Scientist: The target is an RNA-binding S4 domain-containing protein from Pseudomonadota: MAVHTFPLNADFIELHALLKVLGLAPSGGAAKTLVAEGQVRVDGEVETRKARKLRAGQVVHVGGEEIRVVGADGEAQV

The starting antibody Fv is: VH: DVKLQESGGGSVKLGGSLKLSCVVSGFTFSDYRMSWVRQTPEKRLELVAVIWKDGSEKYYPDNVKGRFTISRDNAENTLYLQMSSLKSEDTALYYCARIQLMVTPFDYWGQGTSVTVSS VL: DIQLTQSPASLAVSLGQRATISCRASQSLNYVAVIILHWYQHKPGQPPKLLIKYVKILESGVPARFSGSGSGTDFTLNIHPVEEEDTATYYCQHNRADPITFGGGTKLEIK

A model of the two together, with the target as the first chain:
């Protein structure tokens, strides 16, 4: 499983936008479908809300990838 | 320790072909996308190709598309670049580089293998 | 294609002083909540080394005297204080759009 650190240069990023930005879905529509179909986990739990707000300290799992959302300076919030 | 070792470079005539190899260790090769990046004699860095972790998708910039083929053997931890119809512009030092996702940086690079295309 | 223009092409800096390297993009590198610009150090006889990712996040093992800043189209790499081992060529690189491109490089020398 590959681990990627995503540096959030904002207060939050919506889940579907994260998937699109990282190229884990080919389009925003595909990203929303991926989430709605229960193929994405946030902090270990299946997340079906495409607009779920993600903040530093949260972890996303999708498609064999682990994405750790961190602050703009690379720090994670607990 | 992550290690990437390129080989297969050399001198080749215009229009010729050459196949580069990169053997990797220190990470699970099949979990990562891989790329070739070259440094020209003018010291410019240019992306040459990217391959997805299972080999299902490949990306080439227009200047090499149709002439170069990136491939991988995940069982042998080896990345390849088949170059054909070589031009003088292809003279460069070719690096194997790891890239996790298309938006992430190239985090590990090999030592490079030199390719010279001459008339 | 997005072009990255680095300036200066080369500079010589006294030991212990500040080196400032500029990278200007032909289009904004902001993408949603991330800015997709990275910096590399390339020393003679060595492979390129990732130095800074996403404008300002130092790669593991990179000394705190390296820093990055910027947004939109204008970005800066600072080295302060400059040390002898910093002799290298520095490159910026973006992933904002295809193709991924690199800046032309800035050669730093310690005088």
């Amino acid at each position: 499983m590959a681990v990627h650190t995503f540096p959030l240069n904002a207060d939050f990023i919506e889940l579907h936008a994260l998937l699109k930005v990282l190229g884990l879905a080919p389009s925003g529509g595909a990203a929303k479908t991926l989430v709605a179909e229960g193929q994405v986990r946030v902090d270990g739990e299946v997340e079906t809300r495409k607009a779920r707000k993600l903040r530093a300290g949260q972890v996303v799992h999708v498609g064999g990838e682990e994405i750790r959302v961190v602050g703009a300076d690379g720090e994670a919030q607990v | 320790d992550v290690k990437l070792q390129e080989s297969g470079g050399g001198s080749v005539k215009l229009g010729g072909s050459l196949k580069l190899s990169c053997v990797v260790s220190g990470f699970t090769f099949s979990d990562y996308r891989m790329s070739w990046v070259r440094q020209t004699p003018e010291k410019r860095l240019e992306l040459v190709a990217v391959i997805w972790k299972d080999g299902s998708e490949k990306y080439y910039p227009d200047n090499v598309k149709g002439r170069f083929t990136i491939s991988r053997d995940n069982a042998e931890n080896t990345l390849y670049l088949q170059m054909s119809s070589l031009k003088s512009e292809d003279t460069a030092l070719y690096y194997c580089a790891r890239i996790q996702l298309m938006v992430t940086p190239f985090d590990y690079w090999g030592q490079g293998t030199s390719v010279t295309v001459s008339s | 294609d997005i072009q990255l223009t680095q300036s200066p092409a080369s500079l010589a800096v006294s030991l212990g002083q500040r080196a400032t390297i500029s990278c200007r993009a032909s289009q904004s590198l902001n993408y949603v909540a991330v800015i997709i610009l990275h910096w590399y150090q390339h020393k003679p006889g060595q492979p390129p080394k990732l130095l800074i990712k996403y404008v300002k996040i130092l790669e593991s093992g990179v000394p705190a005297r390296f820093s990055g800043s910027g947004s939109g189209t204008d970005f800066t790499l600072n080295i302060h204080p400059v040390e002898e081992e910093d002799t290298a060529t520095y490159y910026c690189q973006h992933n904002r759009a295809d193709p991924i491109t690199f800046g032309g490089g800035t050669k730093l020398e310690i005088k």

Where do they meet?

Colleague: All structures and binding effects here are computed predictions, not laboratory measurements. Numbering is sequential along each chain; antibody residues carry VH or VL, and the rest are the target's. CDR-H3 lies against strand residue His4 and helix residue Leu22. CDR-L1 covers Phe6, Pro7, Asn9, Ile13 and Val21, while CDR-L2 reaches Pro7 and the loop around Asp73.

Scientist: VH Arg33 grazes Gly23, and VL Ala33 touches Ile13 and pairs backbones with Asn9. Does VH R33I/VL A33Y strengthen, weaken or preserve binding?

Colleague: Weakens it, by this prediction. The tyrosine adds Leu8 and Ala10, but other residues lose packing on Met1, Ala2 and Ile13, which may outweigh that gain.

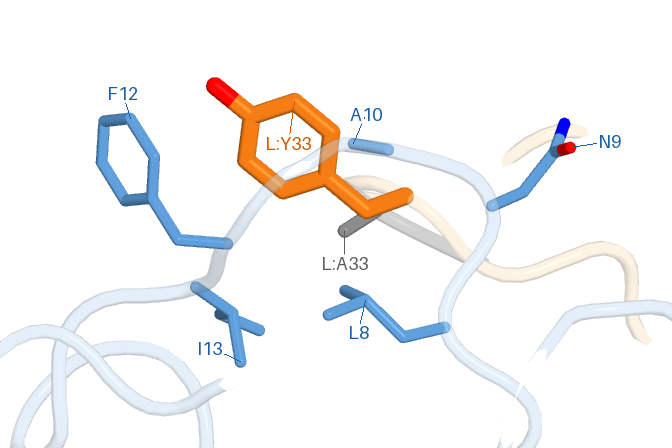
VL A33Y near Leu8, Asn9 and Ile13, with the old side chain gray, the new orange and target residues blue. Throughout, dashed lines are the polar contacts of just the one model drawn; only those that persist from model to model count as bonds in the text.

Scientist: VH Tyr32 touches Ala2, VH Thr104 touches His4, and VL Tyr54 hydrogen-bonds to His4 and rests on Pro7. Does VH Y32K/VH T104L/VL Y54Q improve on the template, our best design so far?

Colleague: No, predicted binding declines. No reliable pose emerges, so blaming the loss of two aromatic rings is only a guess.

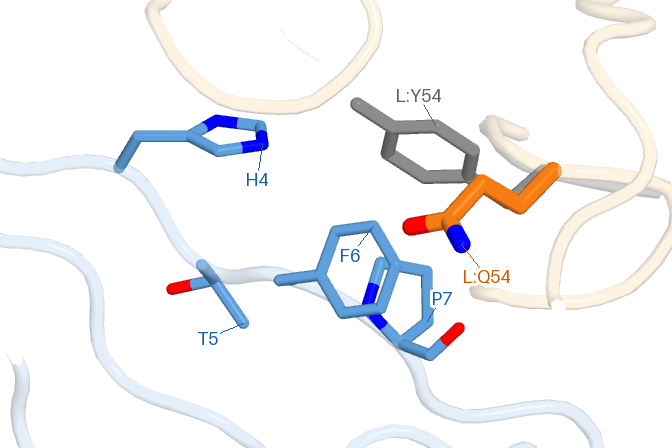
VL Y54Q laid onto the template's pose, beside His4 and Pro7.

Scientist: VL Val32 touches Ile13 and Val21, and VL Val34 touches Phe6 and Pro7. How's binding affected by VL V32E/V34T?

Colleague: Positively, as modelled, and this becomes the template. The glutamate lies against Ala17 and Val21 and forms a salt bridge with Lys20. The threonine keeps Phe6 and hydrogen-bonds to Pro7's backbone. Both add a polar partner while retaining some packing, so either could help.

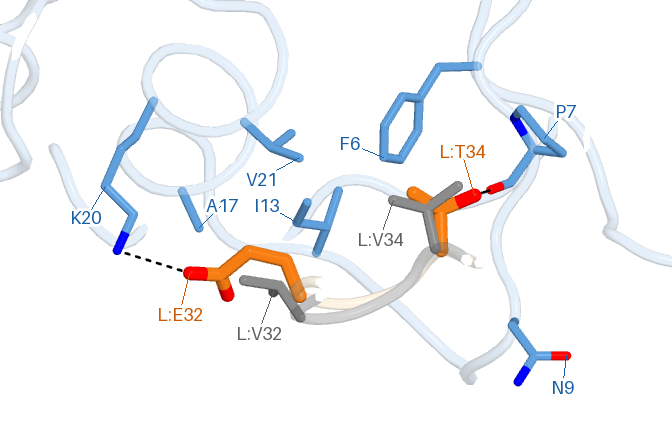
VL V32E/V34T with Phe6, Pro7, Ala17, Lys20 and Val21.

Scientist: VH Gln100 touches Ala2 and His4 and hydrogen-bonds to Glu65. VH Met102 touches Gly23 and pairs backbones with Leu22, while VH Phe106 has no stable contact. What's your estimate for VH Q100R/M102L/F106Y?

Colleague: Predicted binding strengthens, and all three join the template. The arginine keeps His4 and forms a salt bridge with Glu65, which VH Lys53 gives up. The leucine retains the methionine's contacts and adds packing against Leu22; the tyrosine makes no lasting contact. Charge pairing and a closer hydrophobic fit are both plausible reasons.

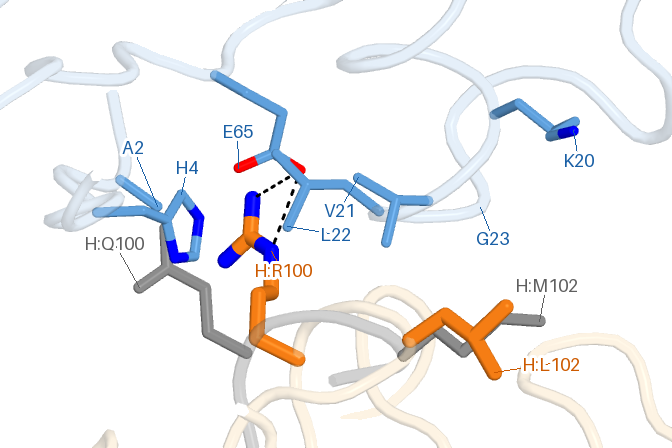
VH Q100R/M102L with His4, Leu22, Gly23 and Glu65.

Scientist: VH Leu101 nestles among His4, Leu22, Leu24 and Glu65, and VL Tyr54 now touches only Pro7. Does VH L101D/VL Y54F improve binding?

Colleague: No, it is predicted to fall sharply. The phenylalanine keeps Pro7 and the aspartate hydrogen-bonds to His4, but the Glu65 salt bridge and Leu22 backbone bond disappear. A carboxylate probably sits poorly between leucines and an acid.

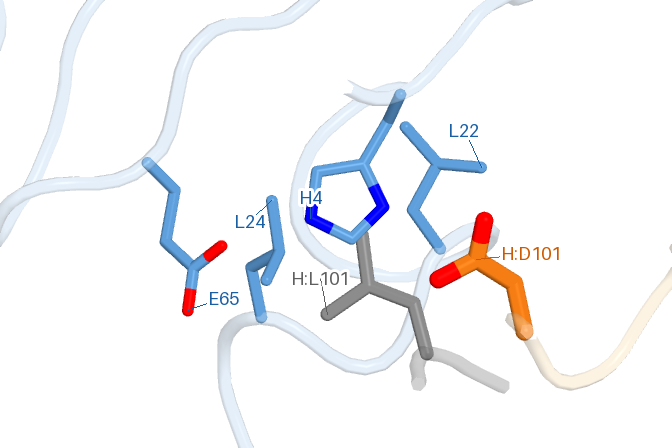
VH L101D among His4, Leu22, Leu24 and Glu65.

Scientist: VH Val103 and VL Tyr31 both touch Val21. How's binding affected by VH L101D/VH V103L/VL Y31L?

Colleague: Very negatively, as computed. The aspartate bonds to Thr5's backbone, VH Leu103 moves to Phe6 and Leu22, and VL Leu31 keeps Val21. CDR-H3 seems to rearrange, losing its salt bridge and its backbone bond to Leu22.

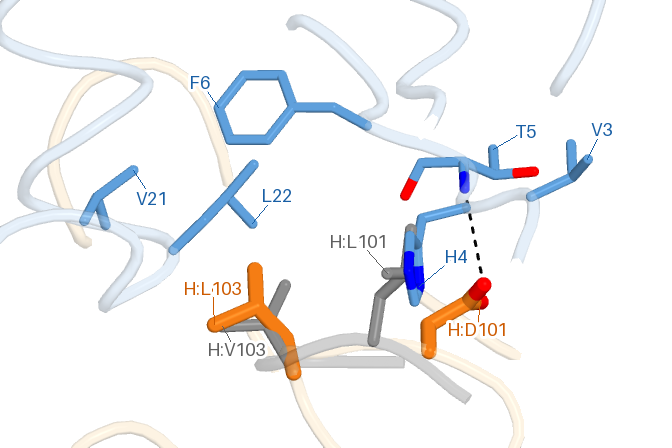
VH L101D/V103L near Thr5, Phe6 and Leu22, with the template laid onto the new pose.

Scientist: VH Leu101 and VH Leu102 share Leu22, and VL Lys56 forms a salt bridge with Asp73. Your estimate for VH L101V/VH L102Y/VL K56R?

Colleague: Much weaker binding, by this prediction. The valine reaches only Leu22, the tyrosine finds no stable contact, and the arginine touches Ala72 and Asp73 without a salt bridge. Preserving hydrophobicity or charge apparently isn't enough when shape changes.

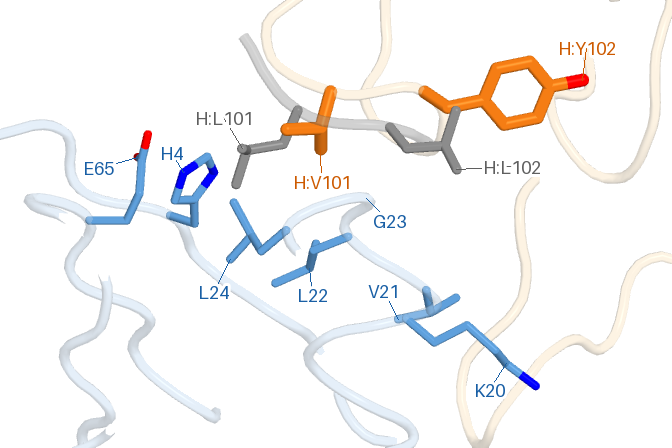
VH L101V/L102Y with His4, Leu22, Gly23 and Leu24.

Scientist: Does VH L101D/V103L alone, at those contacts with Leu22 and Val21, improve on the template?

Colleague: No, expected binding declines, though less than with VL Y31L included. The aspartate again turns to Thr5, and CDR-H3 loses the same bonds. The milder drop suggests VL Tyr31 offers something leucine doesn't.

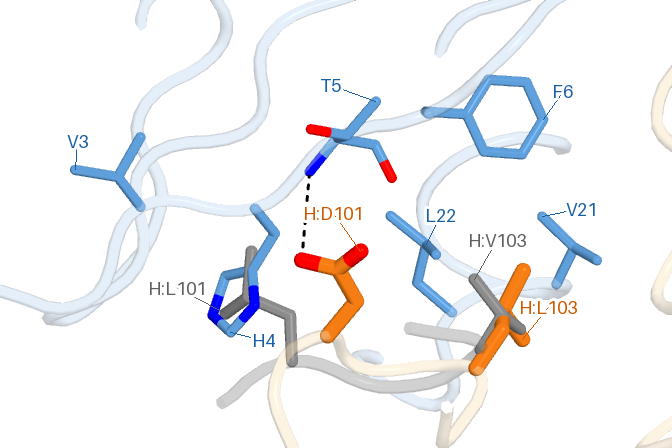
VH L101D/V103L near His4, Thr5 and Phe6, with the template laid onto the new pose.

Scientist: How's binding affected by VH V103L/VL K56S, at the Val21 contact and the Asp73 salt bridge?

Colleague: Very negatively, in the prediction. The leucine keeps Val21, while the serine hydrogen-bonds to Ala72's backbone. Losing the charge pair may matter, though the leucine's extra bulk could too.

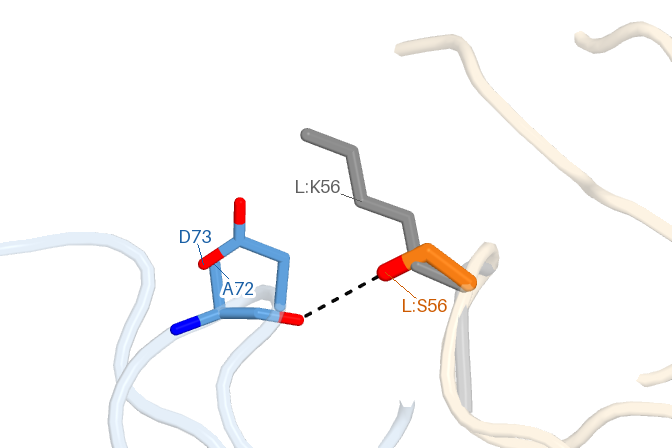
VL K56S beside Ala72 and Asp73.

Scientist: VL Ile36 has no stable contact, unlike the well-surrounded VH Leu101. Does VH L101D/VL I36V strengthen, weaken or preserve binding?

Colleague: Weakens it greatly, as modelled. The valine stays disengaged, the aspartate only skims His4, Thr5 and Leu22, and the Leu22 backbone bond goes. Lost CDR-H3 packing is the likelier cause.

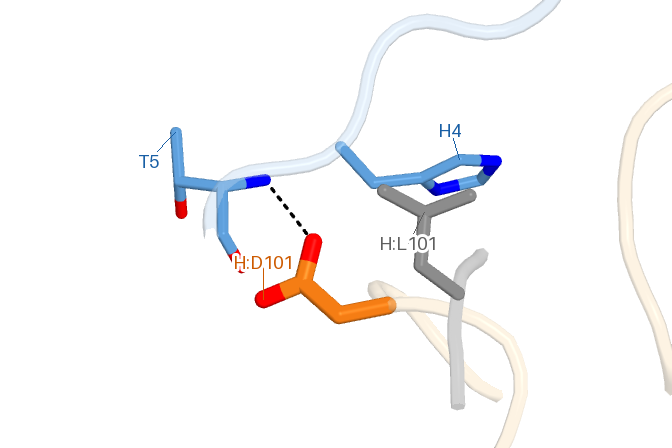
VH L101D near His4 and Thr5, with the template laid onto the new pose.

Scientist: VH Val103 rests on Val21, and VH Thr104 now just brushes Leu22. Is VH V103L/T104A an improvement?

Colleague: No, predicted binding drops steeply. The leucine keeps Val21, the alanine has no lasting contact, and VL Lys56 touches Asp73 without its salt bridge. These small changes don't readily explain the drop.

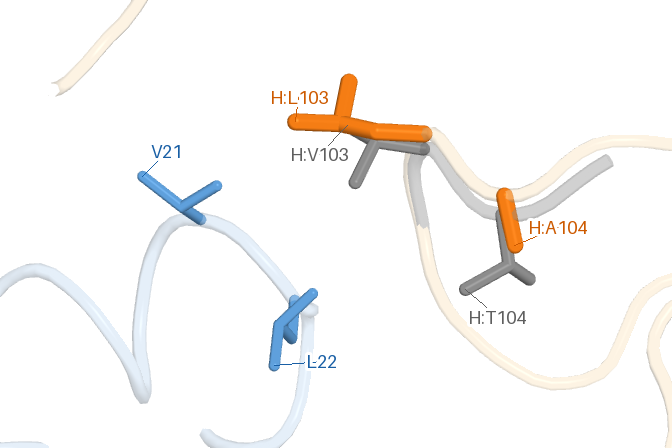
VH V103L/T104A beside Val21 and Leu22.

Scientist: How's binding affected by VH L101D/VH V103L/VL Y54F, at the contacts with Leu22, Val21 and Pro7?

Colleague: Very negatively, by computation. All three contacts survive, but the aspartate misses Leu24, and the Glu65 salt bridge and Leu22 backbone bond vanish. This resembles VH L101D/VL Y54F, so the added leucine appears to rescue nothing.

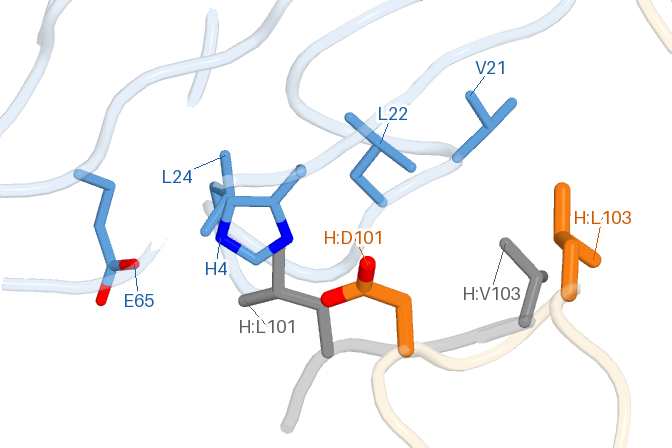
VH L101D/V103L with His4, Val21, Leu22 and Glu65.

Scientist: VH Leu102 lies against Leu22 and Gly23, and VL Thr34 touches Phe6 and bonds to Pro7. Your estimate for VH L102R/VL T34V?

Colleague: Binding is expected to weaken greatly. The arginine keeps the backbone bond but loses the packing. The valine keeps Phe6 but lacks the hydroxyl for Pro7. Either loss could be responsible.

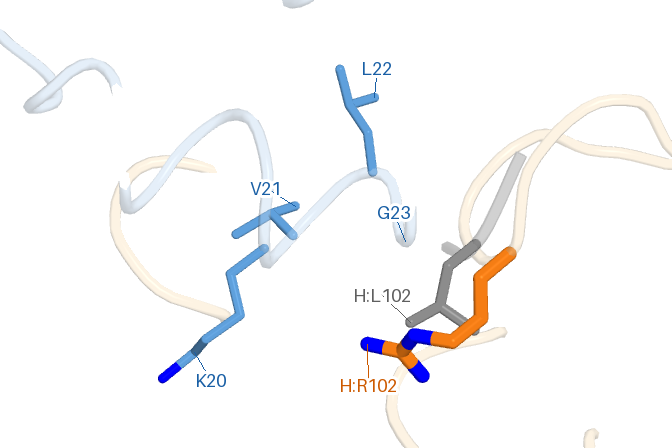
VH L102R beside Leu22 and Gly23.

Scientist: VL Asn30 grazes Asn9, VL Tyr54 touches Pro7, and VL Ile57 spans Pro7, Asp73 and Gly74. Does VL N30S/Y54I/I57L improve binding?

Colleague: No, it declines heavily in the prediction. The serine still grazes Asn9, and the other two touch only Pro7. VH Arg100 loses its salt bridge, and VH Leu101 leaves His4 and Leu22, suggesting that VL helps seat CDR-H3.

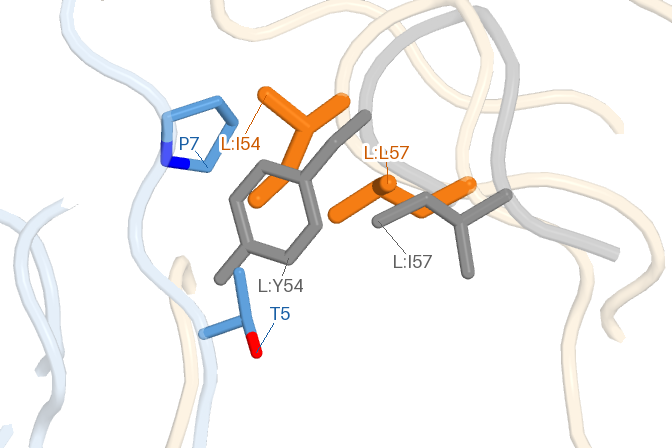
VL Y54I/I57L near Thr5 and Pro7, with the template laid onto the new pose.

Scientist: How's binding affected by VH L101D/VL Y31L, replacing the leucine on Leu22 and the tyrosine on Val21?

Colleague: Very negatively, as modelled. VL Leu31 keeps Val21, but the pose shifts and the aspartate bonds to Thr5's backbone. CDR-H3 again loses its bonds to Glu65 and Leu22, consistent with a charge disfavoring the hydrophobic patch.

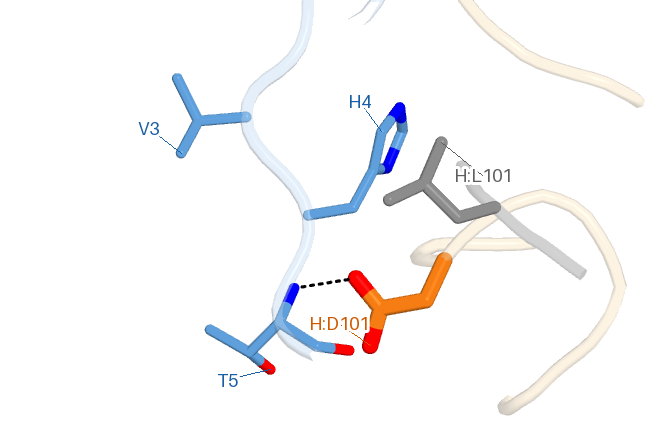
VH L101D near Val3, His4 and Thr5, with the template laid onto the new pose.

Scientist: In the template, VH Leu102 holds Leu22, VL Glu32 touches just Val21, and VL Ala33 meets Asn9 and Ile13. Your estimate for VH L102R/VL E32Y/VL A33I?

Colleague: Much weaker predicted binding. The tyrosine hydrogen-bonds to Lys20 and the isoleucine adds Leu8 and Ala10, but the arginine scarcely reaches Leu22. Extra CDR-L1 contacts apparently don't compensate for that loss.

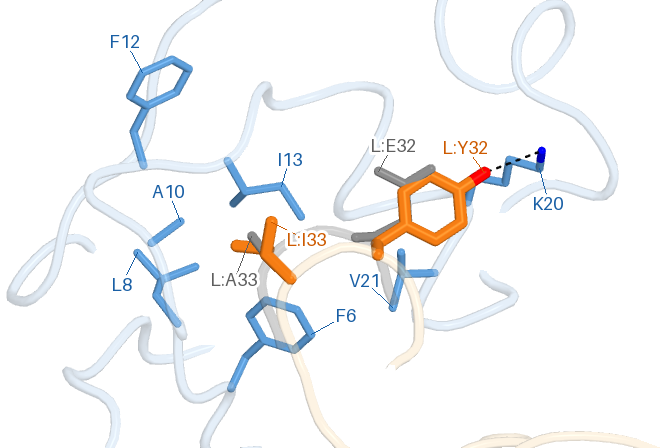
VL E32Y/A33I with Leu8, Ala10, Ile13, Lys20 and Val21.

Scientist: Does VH L102G/VL N30D/VL A33S, at the Leu22 contact and the two positions beside Asn9, improve on the template?

Colleague: No, computed binding falls sharply. The serine adds a bond to Phe12's backbone, the aspartate has no stable contact, and the glycine keeps only its backbone bond. The Glu65 salt bridge also goes, perhaps because glycine loosens CDR-H3.

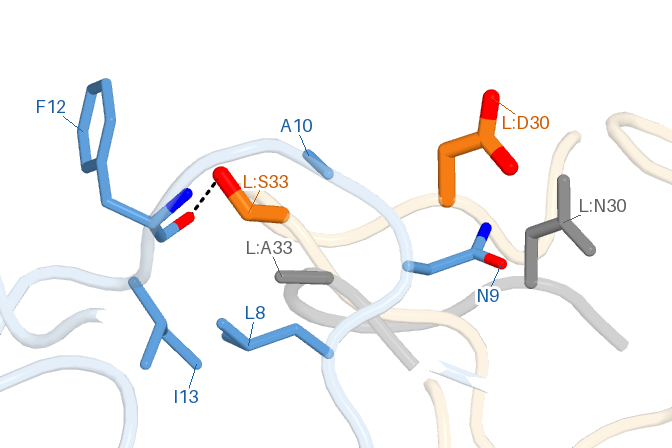
VL N30D/A33S with Asn9, Phe12 and Ile13.

Scientist: VL Glu32 sits on Val21, and VL Thr34 on Phe6 and Pro7. How's binding affected by VL E32W/T34D?

Colleague: Very negatively, by this prediction. There is no trustworthy pose to interpret, though a bulky ring by the helix or a charge beside Phe6 might fit badly.

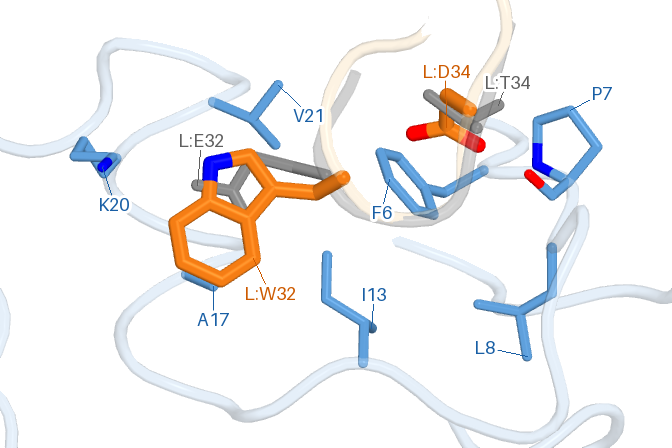
VL E32W/T34D laid onto the template's pose, near Phe6, Pro7 and Val21.

Scientist: Which design is best overall?

Colleague: The one carrying VH Q100R/M102L/F106Y and VL V32E/V34T. Its predicted binding is far better than the start's, with moderate confidence in the interface: VH: DVKLQESGGGSVKLGGSLKLSCVVSGFTFSDYRMSWVRQTPEKRLELVAVIWKDGSEKYYPDNVKGRFTISRDNAENTLYLQMSSLKSEDTALYYCARIRLLVTPYDYWGQGTSVTVSS VL: DIQLTQSPASLAVSLGQRATISCRASQSLNYEATIILHWYQHKPGQPPKLLIKYVKILESGVPARFSGSGSGTDFTLNIHPVEEEDTATYYCQHNRADPITFGGGTKLEIK

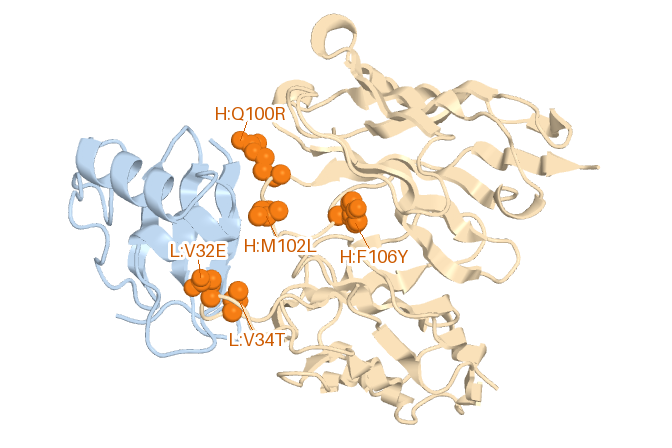
The whole final complex, with the target pale blue, the binder pale orange and side chains that differ from the start as orange spheres.

Scientist: What does this target want from a binder?

Colleague: The predictions favor a hydrophobic center with polar partners around it. VH Leu101, VH Leu102, VH Val103 and VL Tyr31 cover Val21 through Leu24, while positive VH Arg100 and VL Lys56 pair with Glu65 and Asp73. VH Leu102 and VL Ala33 pair backbones with Leu22 and Asn9. VL Glu32 lies on Val21, VL Thr34 offers a small hydroxyl-bearing side chain to Pro7's backbone, and VL Tyr54 and VL Ile57 pack against that proline.

Because replacements come in groups, individual preferences remain inferences. Still, the predictions argue most consistently against aspartate at VH 101. They also disfavor designs with arginine, tyrosine or glycine at VH 102, leucine at VH 103, or a broken salt bridge to Asp73, even when new contacts appear elsewhere.